# An antibody Fv against a ParB-like nuclease domain protein

The target was a ParB-like nuclease domain protein from Pseudomonadota.

Target sequence: MNLRKQYHFRKSEKGDLLVWDVLKLIEKAKDLIPKLISISLIKEIDENYWYEIGDSEPTCASLIEHIKLINDANLDYPIILSKDGRVMDGMHRVCKAIILGEKEIKVFQFKEDIPPDYINIDINELQYD

Starting heavy and light chains, each numbered sequentially: VH: QVQLQESGPGLVKPSETLSLTCTVSGFSITGYAYHWVRQAPGKGLEWLGVIDDDGDSEYNTPFTSRLTISVDTSKNQFSLKLSSVTAADTAVYYCARQKGQAFLHWGQGTLVTVSS VL: EIVLTQSPDFQSVTPKEKVTITCRASQSVGSDLHWYQQKPDQSPKLLIKHVSTLLSGIPSRFSGSGSGTDFTLTINSLEAEDAATYYCQQYYGFPATFGQGTKLEIK

This is the structural model for those sequences.
Amino acid sequence: MNLRKQYHFRKSEKGDLLVWDVLKLIEKAKDLIPKLISISLIKEIDENYWYEIGDSEPTCASLIEHIKLINDANLDYPIILSKDGRVMDGMHRVCKAIILGEKEIKVFQFKEDIPPDYINIDINELQYD
Amino acid sequence: QVQLQESGPGLVKPSETLSLTCTVSGFSITGYAYHWVRQAPGKGLEWLGVIDDDGDSEYNTPFTSRLTISVDTSKNQFSLKLSSVTAADTAVYYCARQKGQAFLHWGQGTLVTVSS
Amino acid sequence: EIVLTQSPDFQSVTPKEKVTITCRASQSVGSDLHWYQQKPDQSPKLLIKHVSTLLSGIPSRFSGSGSGTDFTLTINSLEAEDAATYYCQQYYGFPATFGQGTKLEIK
Repeated sequence: MNLRKQYHFRKSEKGDLLVWDVLKLIEKAKDLIPKLISISLIKEIDENYWYEIGDSEPTCASLIEHIKLINDANLDYPIILSKDGRVMDGMHRVCKAIILGEKEIKVFQFKEDIPPDYINIDINELQYD
Repeated sequence: QVQLQESGPGLVKPSETLSLTCTVSGFSITGYAYHWVRQAPGKGLEWLGVIDDDGDSEYNTPFTSRLTISVDTSKNQFSLKLSSVTAADTAVYYCARQKGQAFLHWGQGTLVTVSS
Repeated sequence: EIVLTQSPDFQSVTPKEKVTITCRASQSVGSDLHWYQQKPDQSPKLLIKHVSTLLSGIPSRFSGSGSGTDFTLTINSLEAEDAATYYCQQYYGFPATFGQGTKLEIK
């Protein structure tokens, strides 16, 4: 498996920036029973996902980067869902599956809330590959 | 020191129910998935099904009408019931703990013979 | 169902020789392919997980490679203790499945 360091971001109700290391999410999720679920259950596809946090804007350049990631997505890897069904890893795979006309997608869903690895860290200080 | 031990009757009559229990010691079953795998004498490994500590389970297709897997977290145990058995169900039955979609820890196995 | 087909079914091997066992999946399993060793009257023992990750305590003469549908277990210098039946396994797709096994014998 060719894994690259990346992060998942959320804003808490209090405005805190919550950050998870996706490599750690993958390690925690791999012991779960994999499930095949209807893509219609991935409600977050209809929400502002990539452009909600930070100063990212849906410019043509930003959209092209996401399109490249969608095209490169590998559906062999299950997506990762939080306890309440929100996508923690694999939104590009969801998008690719929809584009290809798939009706179901393979998931690992956590049974408990996973604490963030960082809270309110300066996102420019996060380490990448 | 994770140890899994299968227990139950070694002889079961045709048409009756095979019932086995896997006891996990040295480790809590909470947060993990456990599998049943069997092996007929001189044959390969056959996956039967899986259960987690919440009781969420999946059964291999040929067994969906006959197989029930259950969990008792208070006893650190999970169990298998296979109904309407025939001689074809004679096998060594293993329980195994899932780790990263592989089966890292295995019980010793218990031979169950289906015979009159 | 994802069928795993091993080759060969049986092999008689001289100590110190290199042994190669293959596992072919009927459809892609990505890197979700694992190898087990089973000696007579013993439980299976996980040797390699996720294609190439060797478990702690497993001799370095064992290695794994492959991706997608074609996978290989290699024993670079066979020891007498390696006589066993070897299985590949996936749980990428429901149901989990095993290969039919490859029995290795010495001589």

All structures and binding effects described here were predicted by computation, and none was measured.

## The target's Asp76 loop and surface charges

The first candidate carried light S28N, in CDR-L1, where the serine had hydrogen-bonded to Asp76 in a target loop. The prediction was that this swap left binding about unchanged. Light Asn28 only grazed Asp76, and the hydrogen bond was gone. That bond was probably worth little, as is common when water can satisfy the same polar groups. The starting design remained the parent, the best design so far and the base for the next swap.

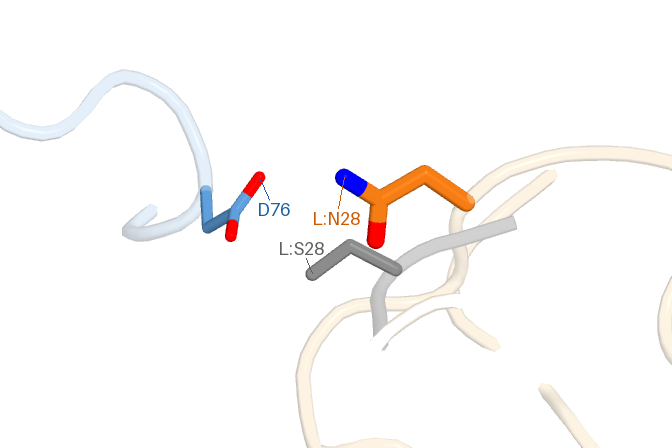
Light S28N beside target Asp76, with the old side chain in gray, the new one in orange and the target in blue. Here and below, any dashes link polar atoms that lie close in one sampled model; the text follows the consensus of the predictions, so the two can differ.

Light Y92L replaced a CDR-L3 tyrosine that had rested against target Asp76 and Lys106. It had also hydrogen-bonded to the backbone of target Leu75 and, through its own backbone, to Lys106. The variant was expected to bind about as well as the parent.

Light Leu92 lay against target Asp76 and Pro78 without those hydrogen bonds, and elsewhere heavy Asp56 lost its salt bridge to target Lys111. Nonpolar contact with the proline ring may have offset the losses. The swap was not kept from this candidate.

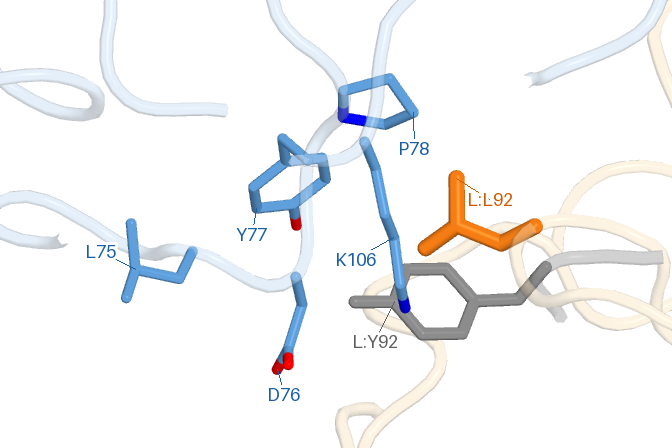
Light Y92L with target Leu75, Asp76, Tyr77, Pro78 and Lys106.

The next candidate combined heavy E58L/K99Y with light H50D. Heavy Glu58 had formed a salt bridge with target Lys35, and heavy Lys99 another with target Asp31, while light His50 had no steady partner. Under these swaps, the interface was predicted to become weaker.

The complex could not be modelled reliably, so the new contacts were unknown. Removing complementary charges was a plausible cost, but no single swap could be blamed. The parent stayed as it was.

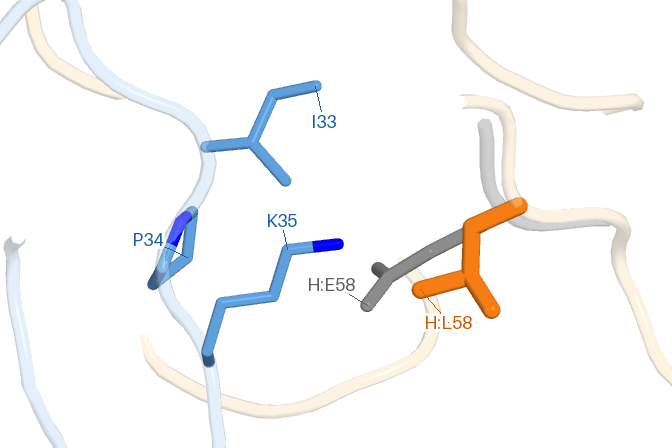
Heavy E58L, laid onto the parent's pose, near target Ile33, Pro34 and Lys35.

## The target's Lys30 helix and Tyr77 loop

Heavy G100Q was then paired with light Y92L. Heavy Gly100, in CDR-H3, had offered only a backbone hydrogen bond to target Asp31, while light Tyr92 had engaged target Leu75, Asp76 and Lys106. The prediction was that the pair strengthened binding.

Heavy Gln100 kept the backbone bond, hydrogen-bonded to target Glu27 and lay against Lys30 on the target helix. Light Leu92 touched target Asp76 and Tyr77, and heavy Gln101 gave up hydrogen bonds to the backbone of target Lys30 and Leu32. Since Y92L alone had been neutral, the gain probably depended on the glutamine reaching a surface that glycine could not, although the swaps may have cooperated. This candidate became the parent.

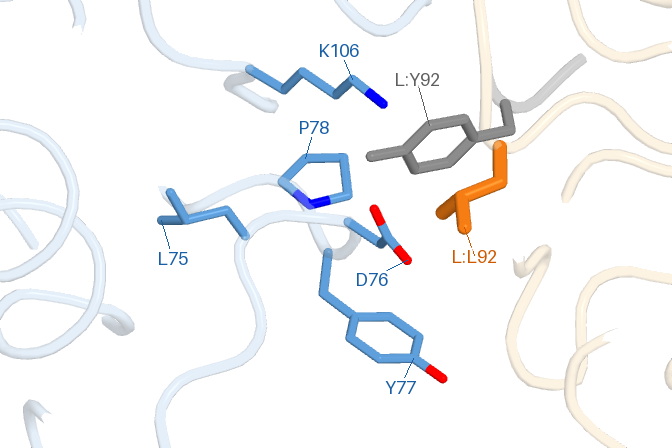
Light Y92L in the paired candidate, with target Leu75, Asp76, Tyr77, Pro78 and Lys106.

Light G30V/G93S/F94I altered CDR-L1 and CDR-L3 together. Light Gly30 had brushed target Tyr77, light Gly93 had just reached target Lys106, and light Phe94 had made no lasting contact. The variant was expected to bind more tightly than the parent.

Light Val30 settled against target Asp76 and Tyr77. Light Ser93 stayed at the fringe of Lys106, and light Ile94 skimmed target Ile33 and Pro34. Meanwhile light Leu92 left Asp76, and heavy Gln100 moved its hydrogen bond to the backbone of target Glu27. A compact nonpolar side chain beside the Tyr77 ring offered the simplest explanation, but the valine was never tested alone. All three swaps were carried forward.

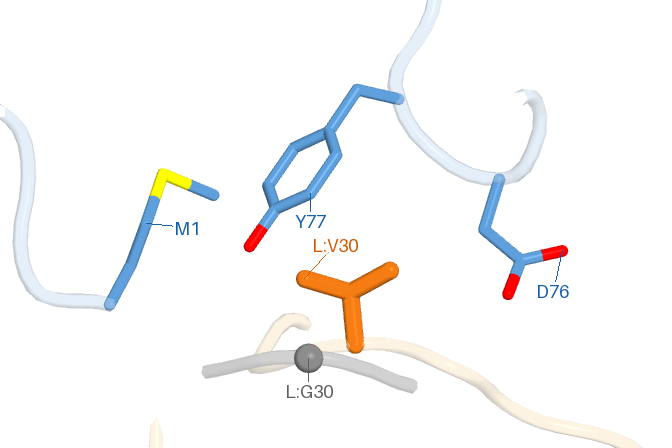
Light G30V with target Met1, Asp76 and Tyr77.

## Around target Ile33 and Lys35

Heavy V50I came next, together with light S93W. Heavy Val50, in CDR-H2, had sat against target Ile33, and light Ser93 had made marginal contact with target Lys106. Under this pair, the modelled interface became far weaker.

No dependable pose emerged to show why. Both swaps added bulk, so crowding at Ile33 or beside the target strand carrying Lys106 was possible, but their effects could not be separated. Neither was kept.

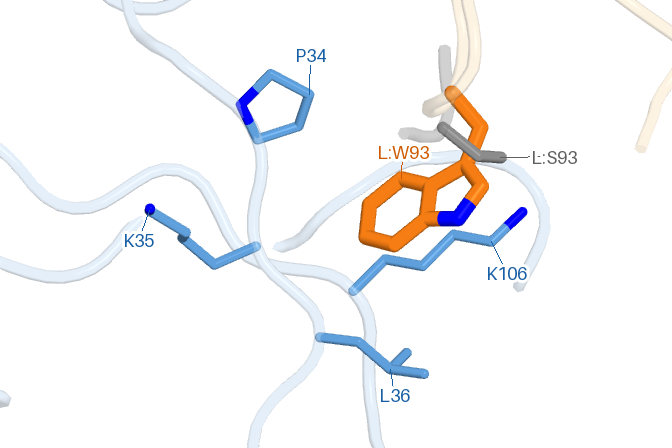
Light S93W near target Pro34, Lys35, Leu36 and Lys106.

Heavy D56F/Q101Y introduced two aromatic rings. Heavy Asp56 had formed salt bridges with target Lys35 and Lys111, and heavy Gln101 had lain against target Lys30, their backbones hydrogen-bonded. The prediction was that these swaps greatly weakened binding.

Heavy Phe56 touched target Ile33 and Lys35 but could not pair with a charge, and heavy Glu58 also lost its hold on Lys35. Heavy Tyr101 kept the Lys30 contacts and reached target Phe108. Among other shifts, heavy Asp53 gained a salt bridge to Lys111. The added contacts apparently did not repay the loss of acidic partners for Lys35, though the tyrosine may have shared the blame. The parent was retained.

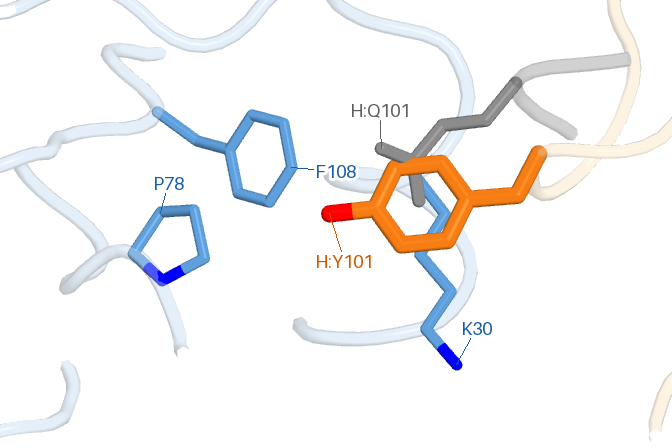
Heavy Q101Y with target Lys30, Pro78 and Phe108.

## The light-chain rim and the target backbone at Lys30 to Leu32

Light D32V replaced a CDR-L1 aspartate that had no steady contact with the target. The variant was expected to bind more tightly than the parent.

Light Val32 made no steady contact either. Heavy Gln98 lost a hydrogen bond to the backbone of target Asp31, and heavy Gln100 lost its contacts with target Glu27 and Lys30, so the contacts did not explain the gain. Removing an unpaired charge near the interface may have lowered the cost of shedding water, or the loops may have settled differently. The swap joined the parent.

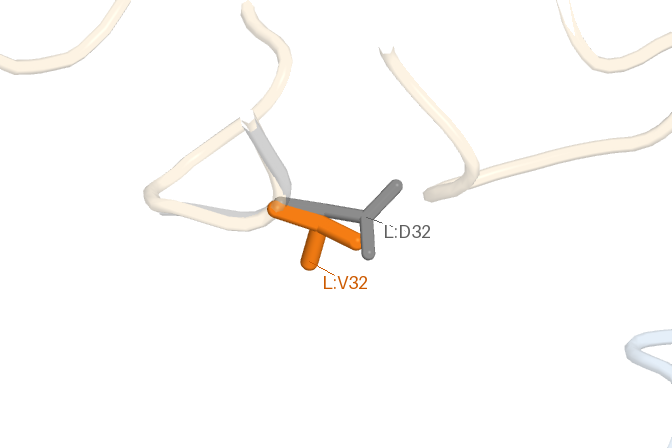
Light D32V, with no target residue close enough to be drawn.

Heavy Q98N shortened a CDR-H3 side chain by one methylene. The glutamine had hydrogen-bonded to the backbone of target Lys30 and Leu32. Under Q98N, the interface was predicted to become weaker.

Heavy Asn98 bonded to the backbone of target Asp31 instead. Heavy Gln100 recovered its contacts with target Glu27 and Lys30, and heavy Gln101 touched target Phe108, without making up the difference. Hydrogen bonds are sensitive to distance and angle, and the shorter amide probably could not span the same backbone groups. The parent kept its glutamine.

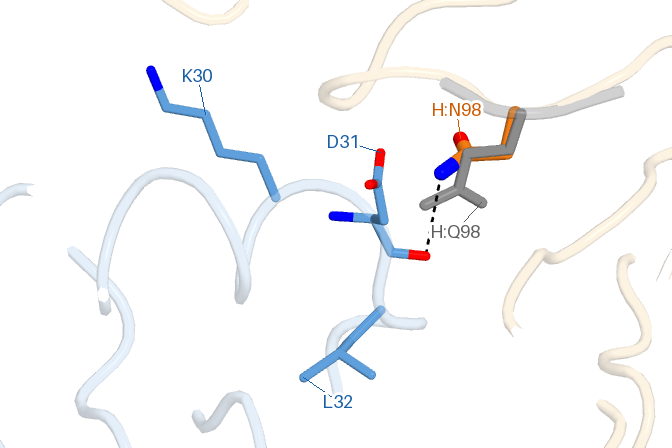
Heavy Q98N with target Lys30, Asp31 and Leu32.

Heavy Q98W put an indole in place of the same amide, the partner of the target backbone at Lys30 and Leu32. The prediction was that it weakened binding severely.

The complex had no trustworthy pose. Tryptophan was probably too large for the site and unable to reproduce the amide's bonding. Together with the asparagine result, this suggested that both length and polarity mattered here. The swap was dropped.

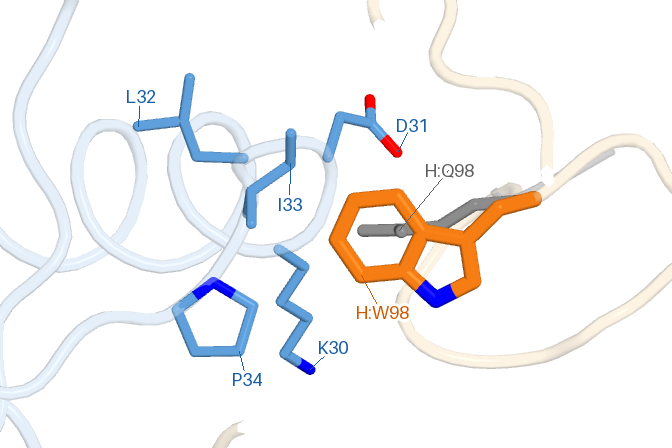
Heavy Q98W beside the target stretch from Lys30 to Pro34.

## The heavy-chain face over target Ile33 and Lys111

Heavy A33Y enlarged a CDR-H1 alanine that had rested on target Ile33. The variant was expected to bind far less tightly than the parent.

Heavy Tyr33 touched target Leu32 and Ile33 and hydrogen-bonded to Lys111. Light Ser93 gained a hydrogen bond to target Lys106, and light Ile94 met target Pro34, but heavy Asp52 came away from Ile33. These contacts did not readily account for so large a loss. The ring may have disturbed a close fit around Ile33 that a methyl group allowed. Alanine stayed in the parent.

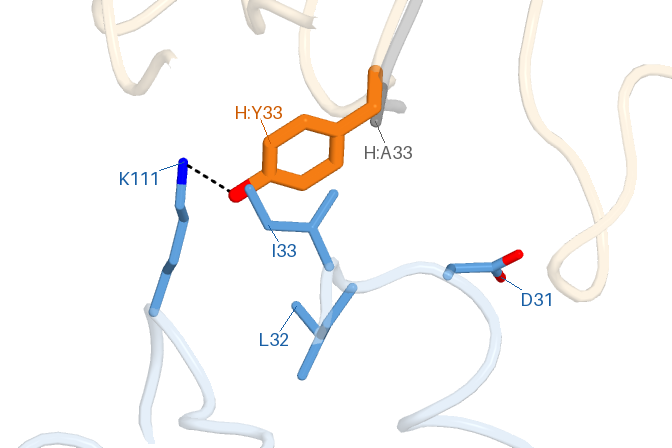
Heavy A33Y with target Asp31, Leu32, Ile33 and Lys111.

Heavy D54E/E58W changed two acids in CDR-H2. Heavy Asp54 had only grazed target Lys111, whereas heavy Glu58 had lain along target Lys35 in a salt bridge. Under these swaps, the modelled interface became weaker.

Heavy Glu54 reached Lys111, and heavy Trp58 lay over target Ile33 and Lys35. However, the salt bridge from position 58 was gone, heavy Asp56 lost its bridges to Lys35 and Lys111, and heavy Asp52 shifted its packing from Ile33 to Lys111. Aromatic contact again seemed a poor substitute for charge pairing, although neither swap was isolated. The parent was unchanged.

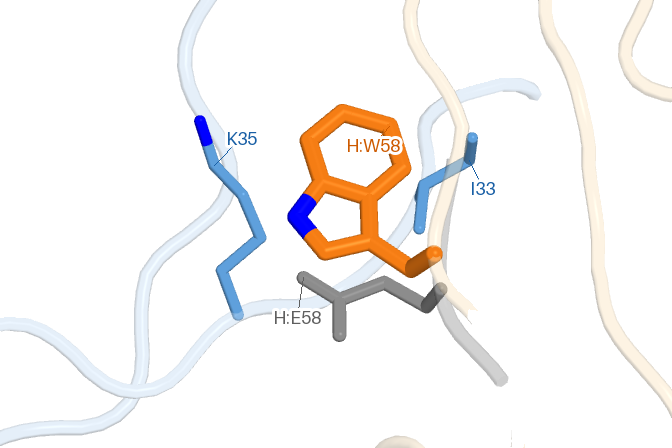
Heavy E58W with target Ile33 and Lys35.

Another candidate joined heavy D54W/Q98Y with light V30M. Heavy Asp54 had been at the edge of target Lys111, heavy Gln98 had bonded to the backbone of target Lys30 and Leu32, and light Val30 had leaned on target Asp76 and Tyr77. The prediction was that the combination greatly weakened binding.

Its arrangement on the target was too uncertain to assign contacts. Given the earlier single swaps at heavy position 98, losing the glutamine was a likely cause, but the other two could have contributed. None was carried forward.

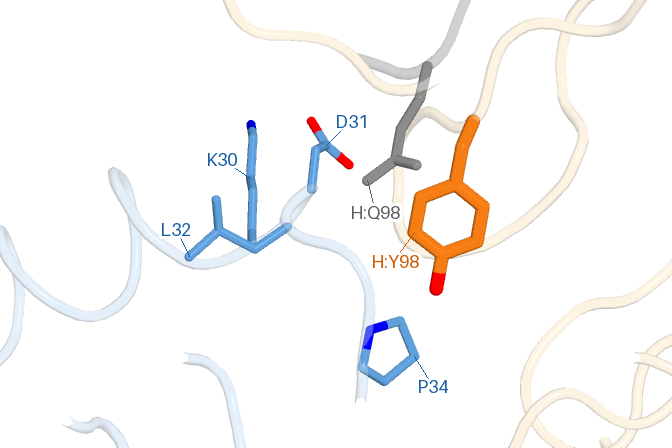
Heavy Q98Y near target Lys30, Asp31, Leu32 and Pro34.

Heavy V50Y placed a phenol ring where the valine had met target Ile33. The variant was expected to bind much less tightly than the parent.

Heavy Tyr50 still touched Ile33 and added a hydrogen bond to target Lys35, while heavy Gln101 reached target Phe108. Yet heavy Asp52 left Ile33, heavy Asp56 lost its salt bridge to target Lys111, and heavy Glu58 no longer lay along Lys35. The ring probably displaced its CDR-H2 neighbors, a reading consistent with the earlier candidate containing heavy V50I. The swap was not kept.

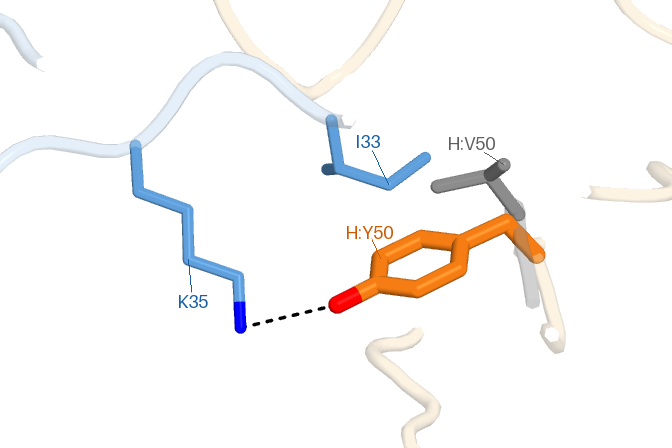
Heavy V50Y with target Ile33 and Lys35.

## The interface as a whole

The best design carried heavy G100Q and light G30V/D32V/Y92L/G93S/F94I. It was predicted to bind far better than the starting Fv, and its interface was modelled with confidence.

Final sequences: VH: QVQLQESGPGLVKPSETLSLTCTVSGFSITGYAYHWVRQAPGKGLEWLGVIDDDGDSEYNTPFTSRLTISVDTSKNQFSLKLSSVTAADTAVYYCARQKQQAFLHWGQGTLVTVSS VL: EIVLTQSPDFQSVTPKEKVTITCRASQSVVSVLHWYQQKPDQSPKLLIKHVSTLLSGIPSRFSGSGSGTDFTLTINSLEAEDAATYYCQQYLSIPATFGQGTKLEIK

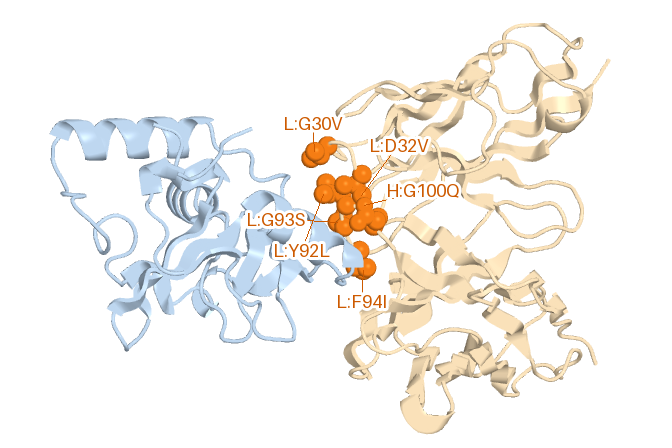
The final complex, with the target in pale blue, the binder in pale orange and the side chains that differ from the start as orange spheres.

The predictions favored a close fit around target Ile33, supplied by small nonpolar side chains at heavy Ala33 and Val50, with heavy Asp52 and light Ile94 alongside. Next to that patch, they favored keeping the acids at heavy Asp52, Asp56 and Glu58 to pair with target Lys35 and Lys111. At heavy position 98, glutamine was preferred to every replacement tried, probably because its amide reached the backbone of target Lys30 and Leu32. Heavy Gln100 and Gln101 held the target helix through backbone hydrogen bonds, and light His50 rested against Lys30.

The light chain offered more room for change. The favored combination set aliphatic side chains against target loops, with light Val30 on Asp76 and Tyr77 and light Leu92 on Pro78, while light Tyr91 stayed on Pro34. It also had valine in place of aspartate at light position 32, despite the lack of steady contact there.

The changes to avoid, according to the predictions, were large rings at heavy positions 33 and 50, a shorter or aromatic side chain at heavy position 98, and combinations that traded the CDR-H2 salt bridges for hydrophobic contact.